# Replacements in an antibody Fv against a bacterial carbonic anhydrase

Target sequence, carbonic anhydrase: MSEHQCDALVVCCIDFRFQKYIRDWTDKNLTGKNYDLIGFAGSTKDLDMVLKQIEISVKLHEIKQIVLIHHEDCGAYGVESMPERHAQDLKKAKQEINTKYPEVRVYLYYLHLDGRFEQII

Starting Fv: VH: EVQLVESGAEVKKPGSSVKVSCKASGYTFTEDLIHWVRQAPGQGLEWMGGIDLFDGTTYYAQKFQGRVTITADESTSTAYMELSSLRSEDTAVYYCARINFDLRGAIDVWGQGTTVTVSS VL: QSALTQPASVSGSLGQSVTISCTGTSSQIGEKGRVSWYQQHPGKAPNLMIYEDKRASGVSNRFSGSKSGNTASLTISGLQAEDEADYYCSSLLLGRRFVFGGGTKLTVL

A model of the two together, with the target as the first chain:
Amino acid sequence: MSEHQCDALVVCCIDFRFQKYIRDWTDKNLTGKNYDLIGFAGSTKDLDMVLKQIEISVKLHEIKQIVLIHHEDCGAYGVESMPERHAQDLKKAKQEINTKYPEVRVYLYYLHLDGRFEQII
Amino acid sequence: EVQLVESGAEVKKPGSSVKVSCKASGYTFTEDLIHWVRQAPGQGLEWMGGIDLFDGTTYYAQKFQGRVTITADESTSTAYMELSSLRSEDTAVYYCARINFDLRGAIDVWGQGTTVTVSS
Amino acid sequence: QSALTQPASVSGSLGQSVTISCTGTSSQIGEKGRVSWYQQHPGKAPNLMIYEDKRASGVSNRFSGSKSGNTASLTISGLQAEDEADYYCSSLLLGRRFVFGGGTKLTVL
């Protein structure tokens, strides 16, 4: 068996203000699971680049789920950092991932400045 | 224990429709897909389509596009498959099936099957 | 969306080994397809045996799965009478579509 297997992949922005919230969330919600972590400015905003890293995680580590996190007041979005735009980009990313990696479950979250995780359906 | 329980057998006339239900139990979160697979007498398994119970996205085999409608009611954990314009060759056992992402997208739970007989 | 190709029937003697093949296109099986195997006894729903190269919970280690190129294989060793059944391969494809093979009737002699 490959020693390079894990349960999940977390994709989030590099924004320093949110890293403790994200760590607390993964400690609670991914308890007992190993996970890969991608920190990329704007999270899924540059979807093509993020998808290249996702492919490595899926194929090399055989992950079973992906958690995509966007956050409020994202510098990479600038003036376009609106809740509706983040939800739209998250849903688009999920659709592309589901098409390319049909065996992987995808969860979407919008992380507020106060640390609240809002699940996007 | 996860279970899929289907509605009872149906006898239908050509040209009518049938709607089979599939009630899931044993889990509290709708993270999986429910697929529909049929098997005509003496024949193999044939995938018809499915639905993502979380967001309602549907997937249809090209052969059934336009005749099959798959829906779900998240509040009751029940999926439905409706097949319209029935013909005698639609006589089959209809299974609902759970795609389990922890098993790389394999089907780990099958309903008991619903026999649909189409005769004039 | 053509079905995966399986032999219509295979046979083997008690205690021997048999291999059932499942062939498709590169998009159906190759690197992209997620192959599974199901056993079906008469009058019953199918039962998951193998997903990729792993056994489902409770499945005997006499069952194993492998994949090479565009062909997946189910191998059953130490054949027993209860192994007599129909066997189907399947693949989960891009776009979350599914395809089955035509099925193989295994006879235990």
């Amino acid at each position: 068996m490959s020693e390079h297997q894990c349960d999940a992949l977390v994709v989030c922005c590099i924004d320093f203000r949110f890293q403790k919230y994200i760590r607390d969330w993964t400690d609670k919600n991914l308890t007992g699971k190993n996970y890969d972590l991608i920190g990329f400015a704007g999270s899924t905003k540059d979807l093509d680049m993020v998808l290249k890293q996702i492919e490595i995680s899926v194929k090399l580590h055989e992950i079973k789920q992906i958690v995509l996190i966007h956050h409020e007041d994202c510098g990479a979005y600038g003036v376009e950092s609106m809740p509706e735009r983040h939800a739209q980009d998250l849903k688009k990313a999920k659709q592309e991932i589901n098409t390319k990696y049909p065996e992987v479950r995808v969860y979407l979250y919008y992380l507020h400045l106060d640390g609240r995780f809002e699940q996007i359906i | 224990e996860v279970q899929l329980v289907e509605s009872g057998a149906e006898v239908k006339k050509p040209g009518s429709s049938v709607k089979v239900s599939c009630k899931a139990s044993g889990y509290t979160f709708t993270e999986d897909l429910i697929h529909w697979v049929r098997q005509a007498p003496g024949q193999g398994l044939e995938w018809m389509g499915g639905i993502d119970l979380f967001d309602g996205t549907t997937y249809y085999a090209q052969k059934f596009q336009g005749r099959v409608t798959i829906t779900a009611d998240e509040s009751t954990s029940t999926a439905y498959m409706e097949l319209s314009s029935l013909r005698s060759e639609d006589t089959a056992v209809y299974y609902c099936a759970r795609i389990n992402f922890d098993l790389r997208g394999a089907i780990d739970v099958w309903g008991q099957g619903t026999t649909v007989t189409v005769s004039s | 969306q053509s079905a995966l190709t399986q032999p219509a029937s295979v046979s083997g003697s008690l205690g021997q080994s048999v291999t059932i093949s499942c062939t498709g296109t590169s998009s159906q099986i190759g690197e992209k397809g997620r192959v599974s195997w199901y056993q079906q006894h008469p009058g019953k729903a199918p039962n998951l045996m193998i997903y990729e190269d792993k056994r489902a919970s409770g499945v005997s280690n006499r069952f194993s799965g492998s994949k090479s190129g565009n062909t997946a294989s189910l191998t059953i060793s130490g054949l027993q009478a209860e192994d007599e059944a129909d066997y189907y391969c399947s693949s989960l494809l891009l776009g979350r579509r599914f395809v089955f093979g035509g099925g193989t009737k295994l006879t235990v002699l």

The site on the target ran from a helix bearing Lys94, Asn98, Thr99 and Lys100, through the loop of Pro102, Glu103 and Val104, into a strand bearing Arg105 and Tyr107. It also took in Lys59, the loop from Glu62 to Lys64, and Gln119 and Ile121 at the end of the chain.

Antibody residues are labelled VH or VL and numbered sequentially along each chain, without an antibody numbering scheme. All structures and binding outcomes were computational estimates, and none was measured. Each round made one replacement in the incumbent, the best design up to that point.

## Round 1: VH p.Asp102Glu

VH Asp102, in CDR-H3, formed a salt bridge with target Arg105. When it was lengthened to glutamate, predicted affinity fell sharply, and the variant could not be placed on the target with confidence. Since the charge was unchanged, the reach or shape of the side chain probably mattered. The starting design remained the incumbent.

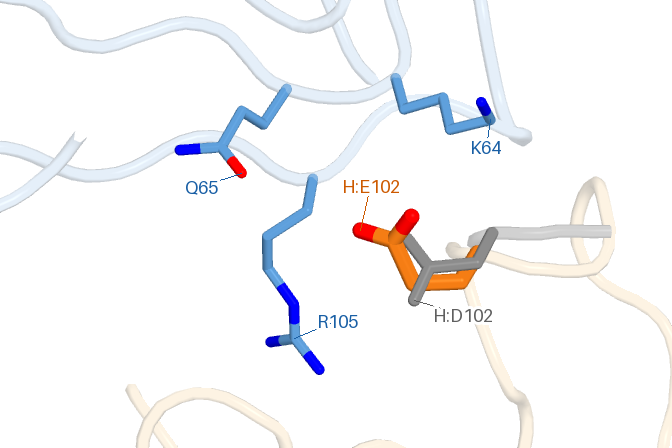
VH p.Asp102Glu, with the old side chain in gray, the new one in orange, and target Lys64, Gln65 and Arg105 in blue. Here and below, any dashes link polar atoms that lie close in one sampled model; the text counts only contacts that most of the models share.

## Round 2: VH p.Phe101Tyr

This replacement added a hydroxyl to VH Phe101, a CDR-H3 ring that lay against target Glu103, Val104 and Arg105. The variant came out far behind in the prediction. It had no reliable bound model, but the ring's surroundings may have offered neither room nor a hydrogen-bonding partner for a polar tip.

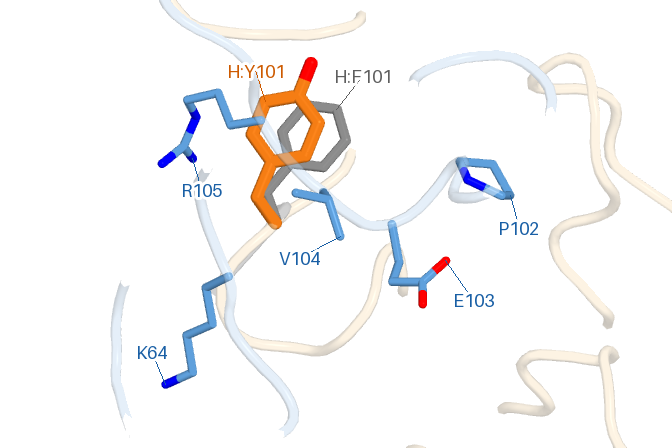
VH p.Phe101Tyr laid onto the earlier design's pose, with target Lys64 and Pro102 to Arg105.

## Round 3: VH p.Asp102Trp

Tryptophan took the place of VH Asp102, the CDR-H3 partner of target Arg105. Computed binding went down steeply, and the pose was uncertain. An indole is bulky and cannot form a salt bridge. Together with the glutamate result, this suggested a position suited to a short acidic side chain.

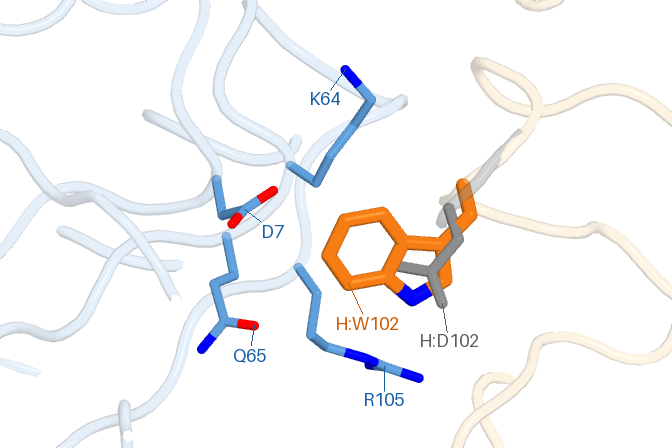
VH p.Asp102Trp with target Asp7, Lys64, Gln65 and Arg105.

## Round 4: VH p.Asp55Gln

In CDR-H2, VH Asp55 made a salt bridge with target Lys94. Exchanging it for glutamine was expected to hurt badly, and no dependable complex emerged. An amide can form hydrogen bonds but cannot balance a lysine's charge, so loss of the ion pair was a likely cause.

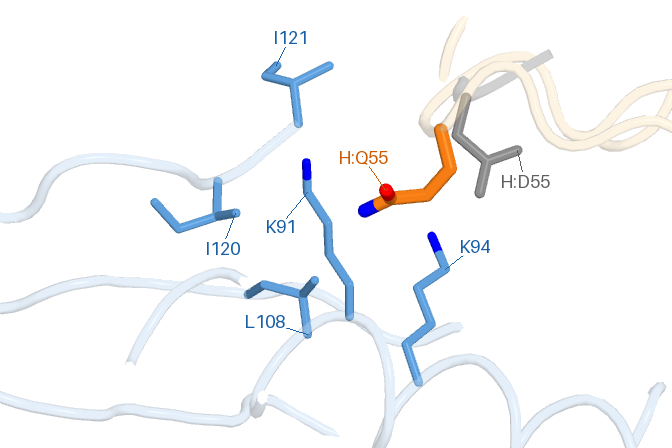
VH p.Asp55Gln with target residues including Lys91, Lys94 and Ile121.

## Round 5: VH p.Phe29Thr

VH Phe29, in CDR-H1, had no consistent contact with the target. With threonine there, predicted affinity fell and the placement of the Fv became doubtful. Direct contacts did not explain this. A phenylalanine at this position commonly points into the VH domain and supports the loop, a job that the smaller threonine may have done poorly.

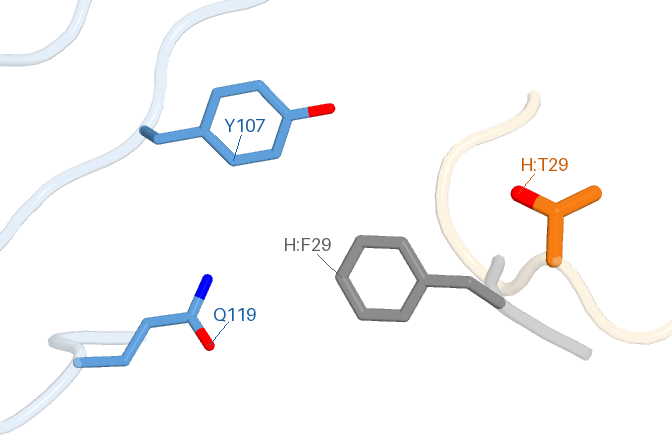
VH p.Phe29Thr with target Tyr107 and Gln119.

## Round 6: VL p.Arg34Ile

VL Arg34, in CDR-L1, rested against target Glu103 and formed a salt bridge with it. The isoleucine variant came out behind in the prediction, without a trustworthy pose. A short, branched hydrocarbon was presumably a poor partner for the carboxylate, and the starting design stayed in place.

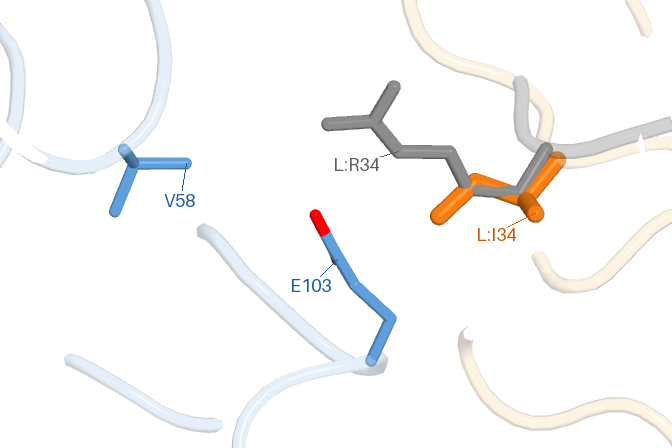
VL p.Arg34Ile with target Val58 and Glu103.

## Round 7: VH p.Phe54Leu

Leucine replaced VH Phe54, a CDR-H2 residue that packed against target Gln119 and Ile121. Computed binding went up, and the variant became the incumbent. VH Leu54 kept the contact with target Ile121 and met Tyr107 in place of Gln119. The smaller side chain was still hydrophobic, and it may have settled against this patch more easily than a flat, rigid ring.

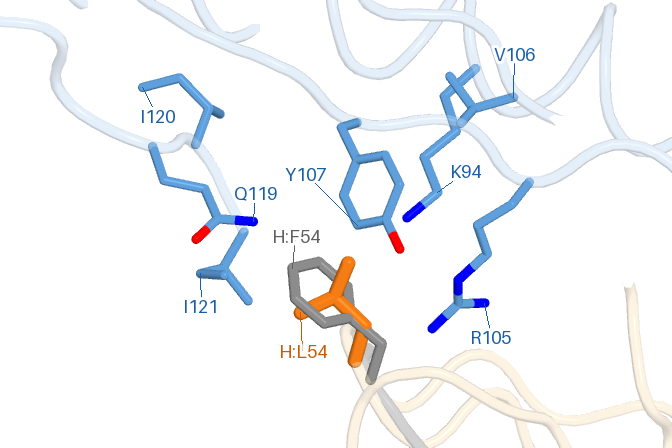
VH p.Phe54Leu with target residues including Arg105, Tyr107, Gln119 and Ile121.

## Round 8: VH p.Phe101Met

In the new incumbent, VH Phe101 still covered target Glu103, Val104 and Arg105. Replacing it with methionine was expected to hurt, and the change was not kept. Methionine reached the same residues, so the difference probably lay in the quality of the packing, with a flexible chain standing in for a broad aromatic face.

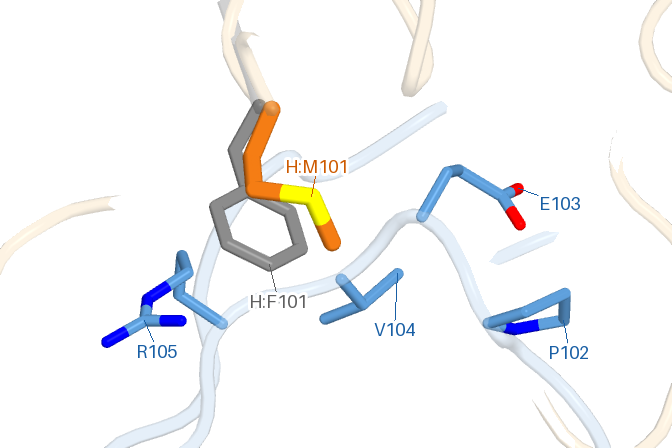
VH p.Phe101Met with target Pro102, Glu103, Val104 and Arg105.

## Round 9: VH p.Ile99Arg

VH Ile99, at the start of CDR-H3, made no lasting contact with the target and was changed to arginine. Predicted affinity rose greatly, and the replacement was carried forward alongside VH Leu54.

VH Arg99 formed a hydrogen bond to the backbone of target Pro102. Meanwhile, VL Arg96 lost its hydrogen bonds to the backbone of target Pro102 and Val104. Arginine has the reach and the donor groups to engage a backbone carbonyl, which isoleucine lacks. Holding this target loop from CDR-H3 may have been worth more than the bonds given up by CDR-L3.

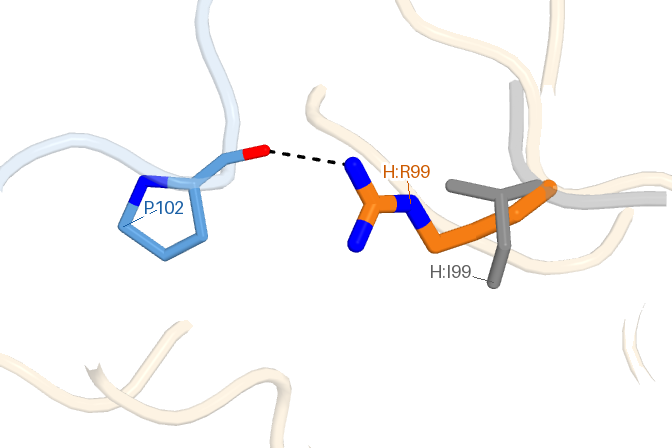
VH p.Ile99Arg with target Pro102.

## Round 10: VH p.Asp32Leu

VH Asp32, in CDR-H1, had formed a salt bridge with target Arg105 in the starting design but only grazed it in the incumbent. With leucine in its place, computed binding went down heavily and the complex could not be modelled reliably. So faint a contact did not account for the loss. The aspartate may have helped to shape its loop or to offset nearby positive charge.

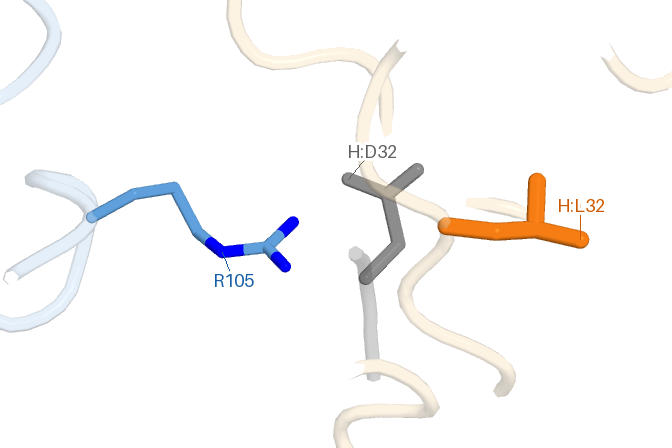
VH p.Asp32Leu with target Arg105.

## Round 11: VH p.Phe101Tyr

Tyrosine was tried again, now alongside VH Leu54 and VH Arg99, where VH Phe101 still sat against target Glu103, Val104 and Arg105. The variant finished far behind the incumbent in the prediction. This time the tyrosine was modelled on those same residues, so no missing partner explained the result. A cost of accommodating the hydroxyl remained plausible.

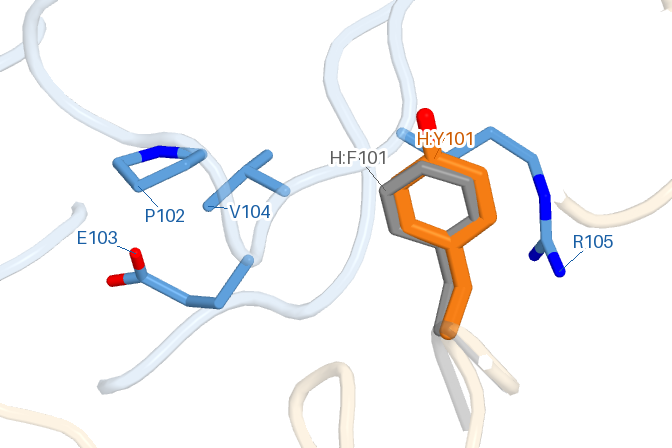
VH p.Phe101Tyr with the target stretch from Pro102 to Arg105.

## Round 12: VH p.Phe101Met

Methionine was also revisited in place of the VH Phe101 ring on target Glu103, Val104 and Arg105. Predicted affinity fell by a wide margin. The local contacts persisted, and VL Arg96 regained its hydrogen bond to the backbone of target Val104. However, packing was lost between VH Leu54 and target Ile121, and between VL Arg34 and target Glu103. The ring may therefore have helped to seat the whole Fv.

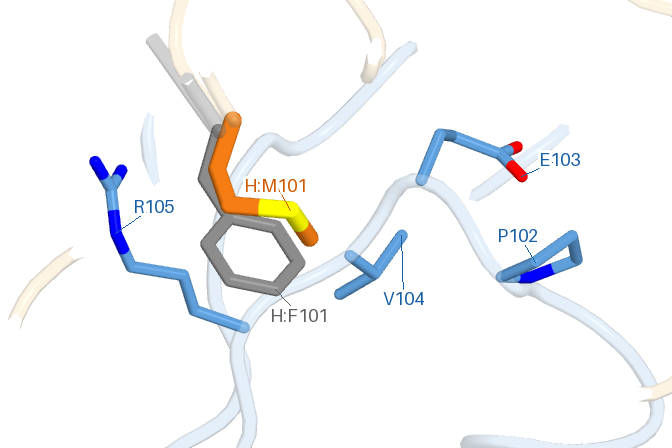
VH p.Phe101Met with target Pro102 through Arg105.

## Round 13: VH p.Phe101His

Histidine put a smaller, polar ring where VH Phe101 met target Glu103, Val104 and Arg105. This was expected to hurt severely. VH His101 touched target Val104 and Arg105 but no longer Glu103, and VH Leu54 came away from target Ile121. Across tyrosine, methionine and histidine, the simplest reading was that the position needed both the shape and the nonpolar character of a phenyl ring.

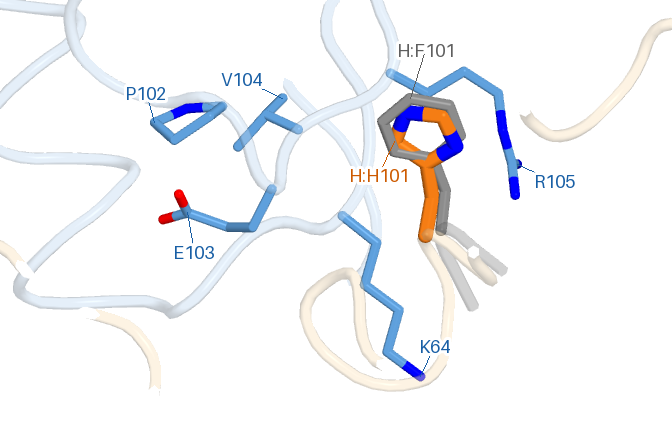
VH p.Phe101His with target Lys64 and Pro102 to Arg105.

## Round 14: VH p.Leu53Pro

VH Leu53, in CDR-H2, had no regular partner on the target and was replaced by proline. The variant came out ahead in the prediction and became the incumbent. VH Pro53 did not engage the target consistently either, leaving the gain unexplained by contacts. Proline restricts the backbone and may have steadied the loop that presented VH Leu54 and VH Asp55.

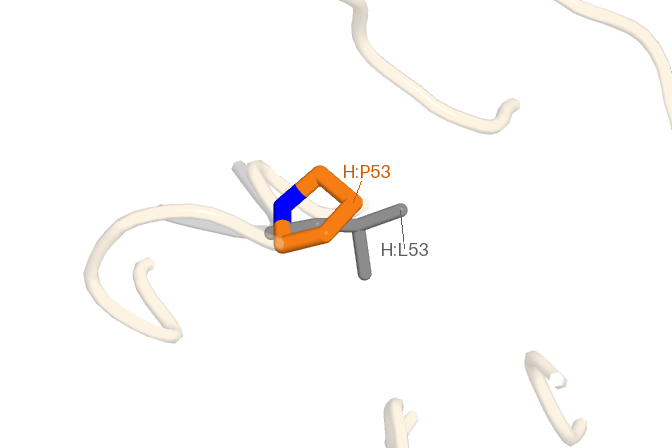
VH p.Leu53Pro, with no target residue near enough to be drawn.

## Round 15: VL p.Lys32Tyr

VL Lys32, in CDR-L1, held its positive charge near that of target Lys59. On replacement with tyrosine, computed binding stayed about level, and the incumbent was retained. Tyrosine removed the pairing of like charges but found no stable contact of its own. Any repulsion between the flexible lysines was probably weak.

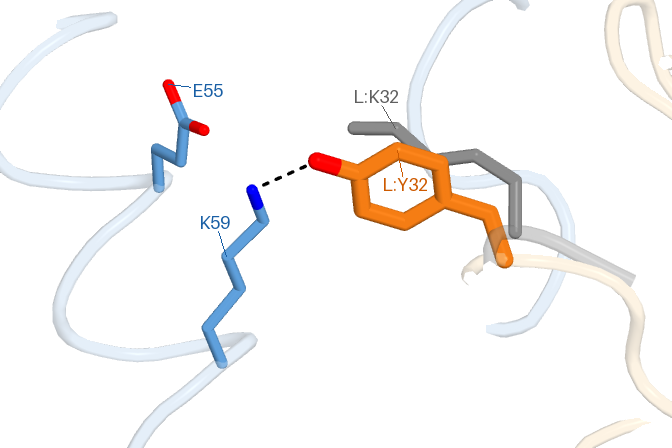
VL p.Lys32Tyr with target Glu55 and Lys59.

## Round 16: VH p.Asp32Arg

Arginine reversed the charge of VH Asp32, which was only in marginal contact with target Arg105. Predicted affinity fell steeply, and no convincing pose was found. Repulsion from target Arg105 may have contributed, but neutral leucine had also fared badly, which pointed to loss of the aspartate as the shared cause.

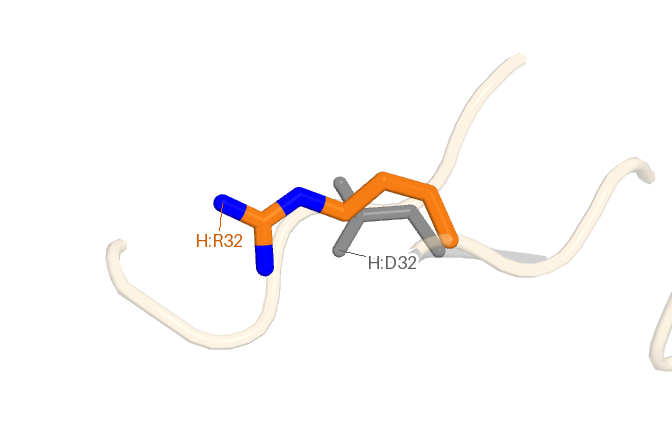
VH p.Asp32Arg laid onto the earlier design's pose, with no target residue near enough to be drawn.

## Round 17: VL p.Lys32His

Histidine replaced VL Lys32, the like-charged neighbour of target Lys59. It was expected to make little difference and was not adopted. Like tyrosine, it formed no persistent contact with the target, suggesting that this position contributed little to the interface.

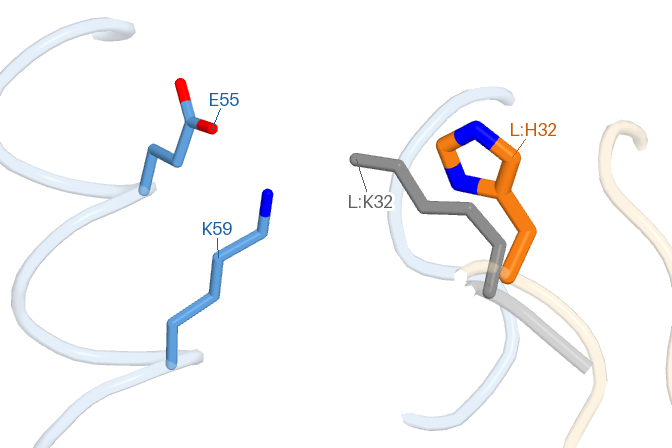
VL p.Lys32His with target Glu55 and Lys59.

## The final design: VH p.Leu53Pro, p.Phe54Leu and p.Ile99Arg

The best design in the series was the incumbent from round 14, which came out far ahead of the start in the prediction.

Final Fv: VH: EVQLVESGAEVKKPGSSVKVSCKASGYTFTEDLIHWVRQAPGQGLEWMGGIDPLDGTTYYAQKFQGRVTITADESTSTAYMELSSLRSEDTAVYYCARRNFDLRGAIDVWGQGTTVTVSS VL: QSALTQPASVSGSLGQSVTISCTGTSSQIGEKGRVSWYQQHPGKAPNLMIYEDKRASGVSNRFSGSKSGNTASLTISGLQAEDEADYYCSSLLLGRRFVFGGGTKLTVL

Its interface was modelled with confidence. Target Arg105 now formed a salt bridge with VH Asp52, made hydrogen bonds with the backbone of VH Thr30 and VH Glu31, and packed against VH Leu54 and VH Phe101. Its original salt bridges with VH Asp32 and VH Asp102 were absent, and the latter residue instead made a backbone hydrogen bond to target Lys64. Like charges lay close together at VL Lys32 and target Lys59, and at VL Arg96 and target Arg105.

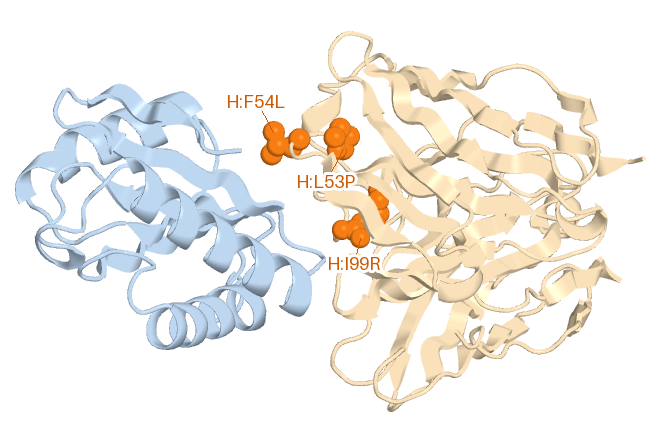
The whole final complex, with the target in pale blue, the Fv in pale orange and the side chains that differ from the start as orange spheres.

## What the predictions favored in a binder

The predictions favored a binder that gripped the target from Pro102 to Arg105. That meant an unmodified phenyl ring at VH 101, an arginine at VH 99 to reach the backbone of target Pro102, and an arginine at VL 34 to pair with target Glu103, as VH Arg104 also did. In CDR-H2, they favored proline at VH 53, leucine at VH 54 against target Tyr107 and Ile121, and an acid at VH 55 facing target Lys94. Aspartate was preferred at VH 32 and VH 102, although the final contacts did not fully explain why. VL Leu92, Leu94, Gly95 and Arg96 held the target's helix end and adjoining loop, but were never varied.

The changes to avoid, by these predictions, were tyrosine, histidine or methionine at VH 101, larger side chains at VH 102, and loss of the existing charge at VH 32, VH 55 or VL 34. VL 32 accepted tyrosine or histidine with little effect. Lack of a target contact did not make a position safe to change, however, since computed binding went down when VH Phe29 gave way to threonine.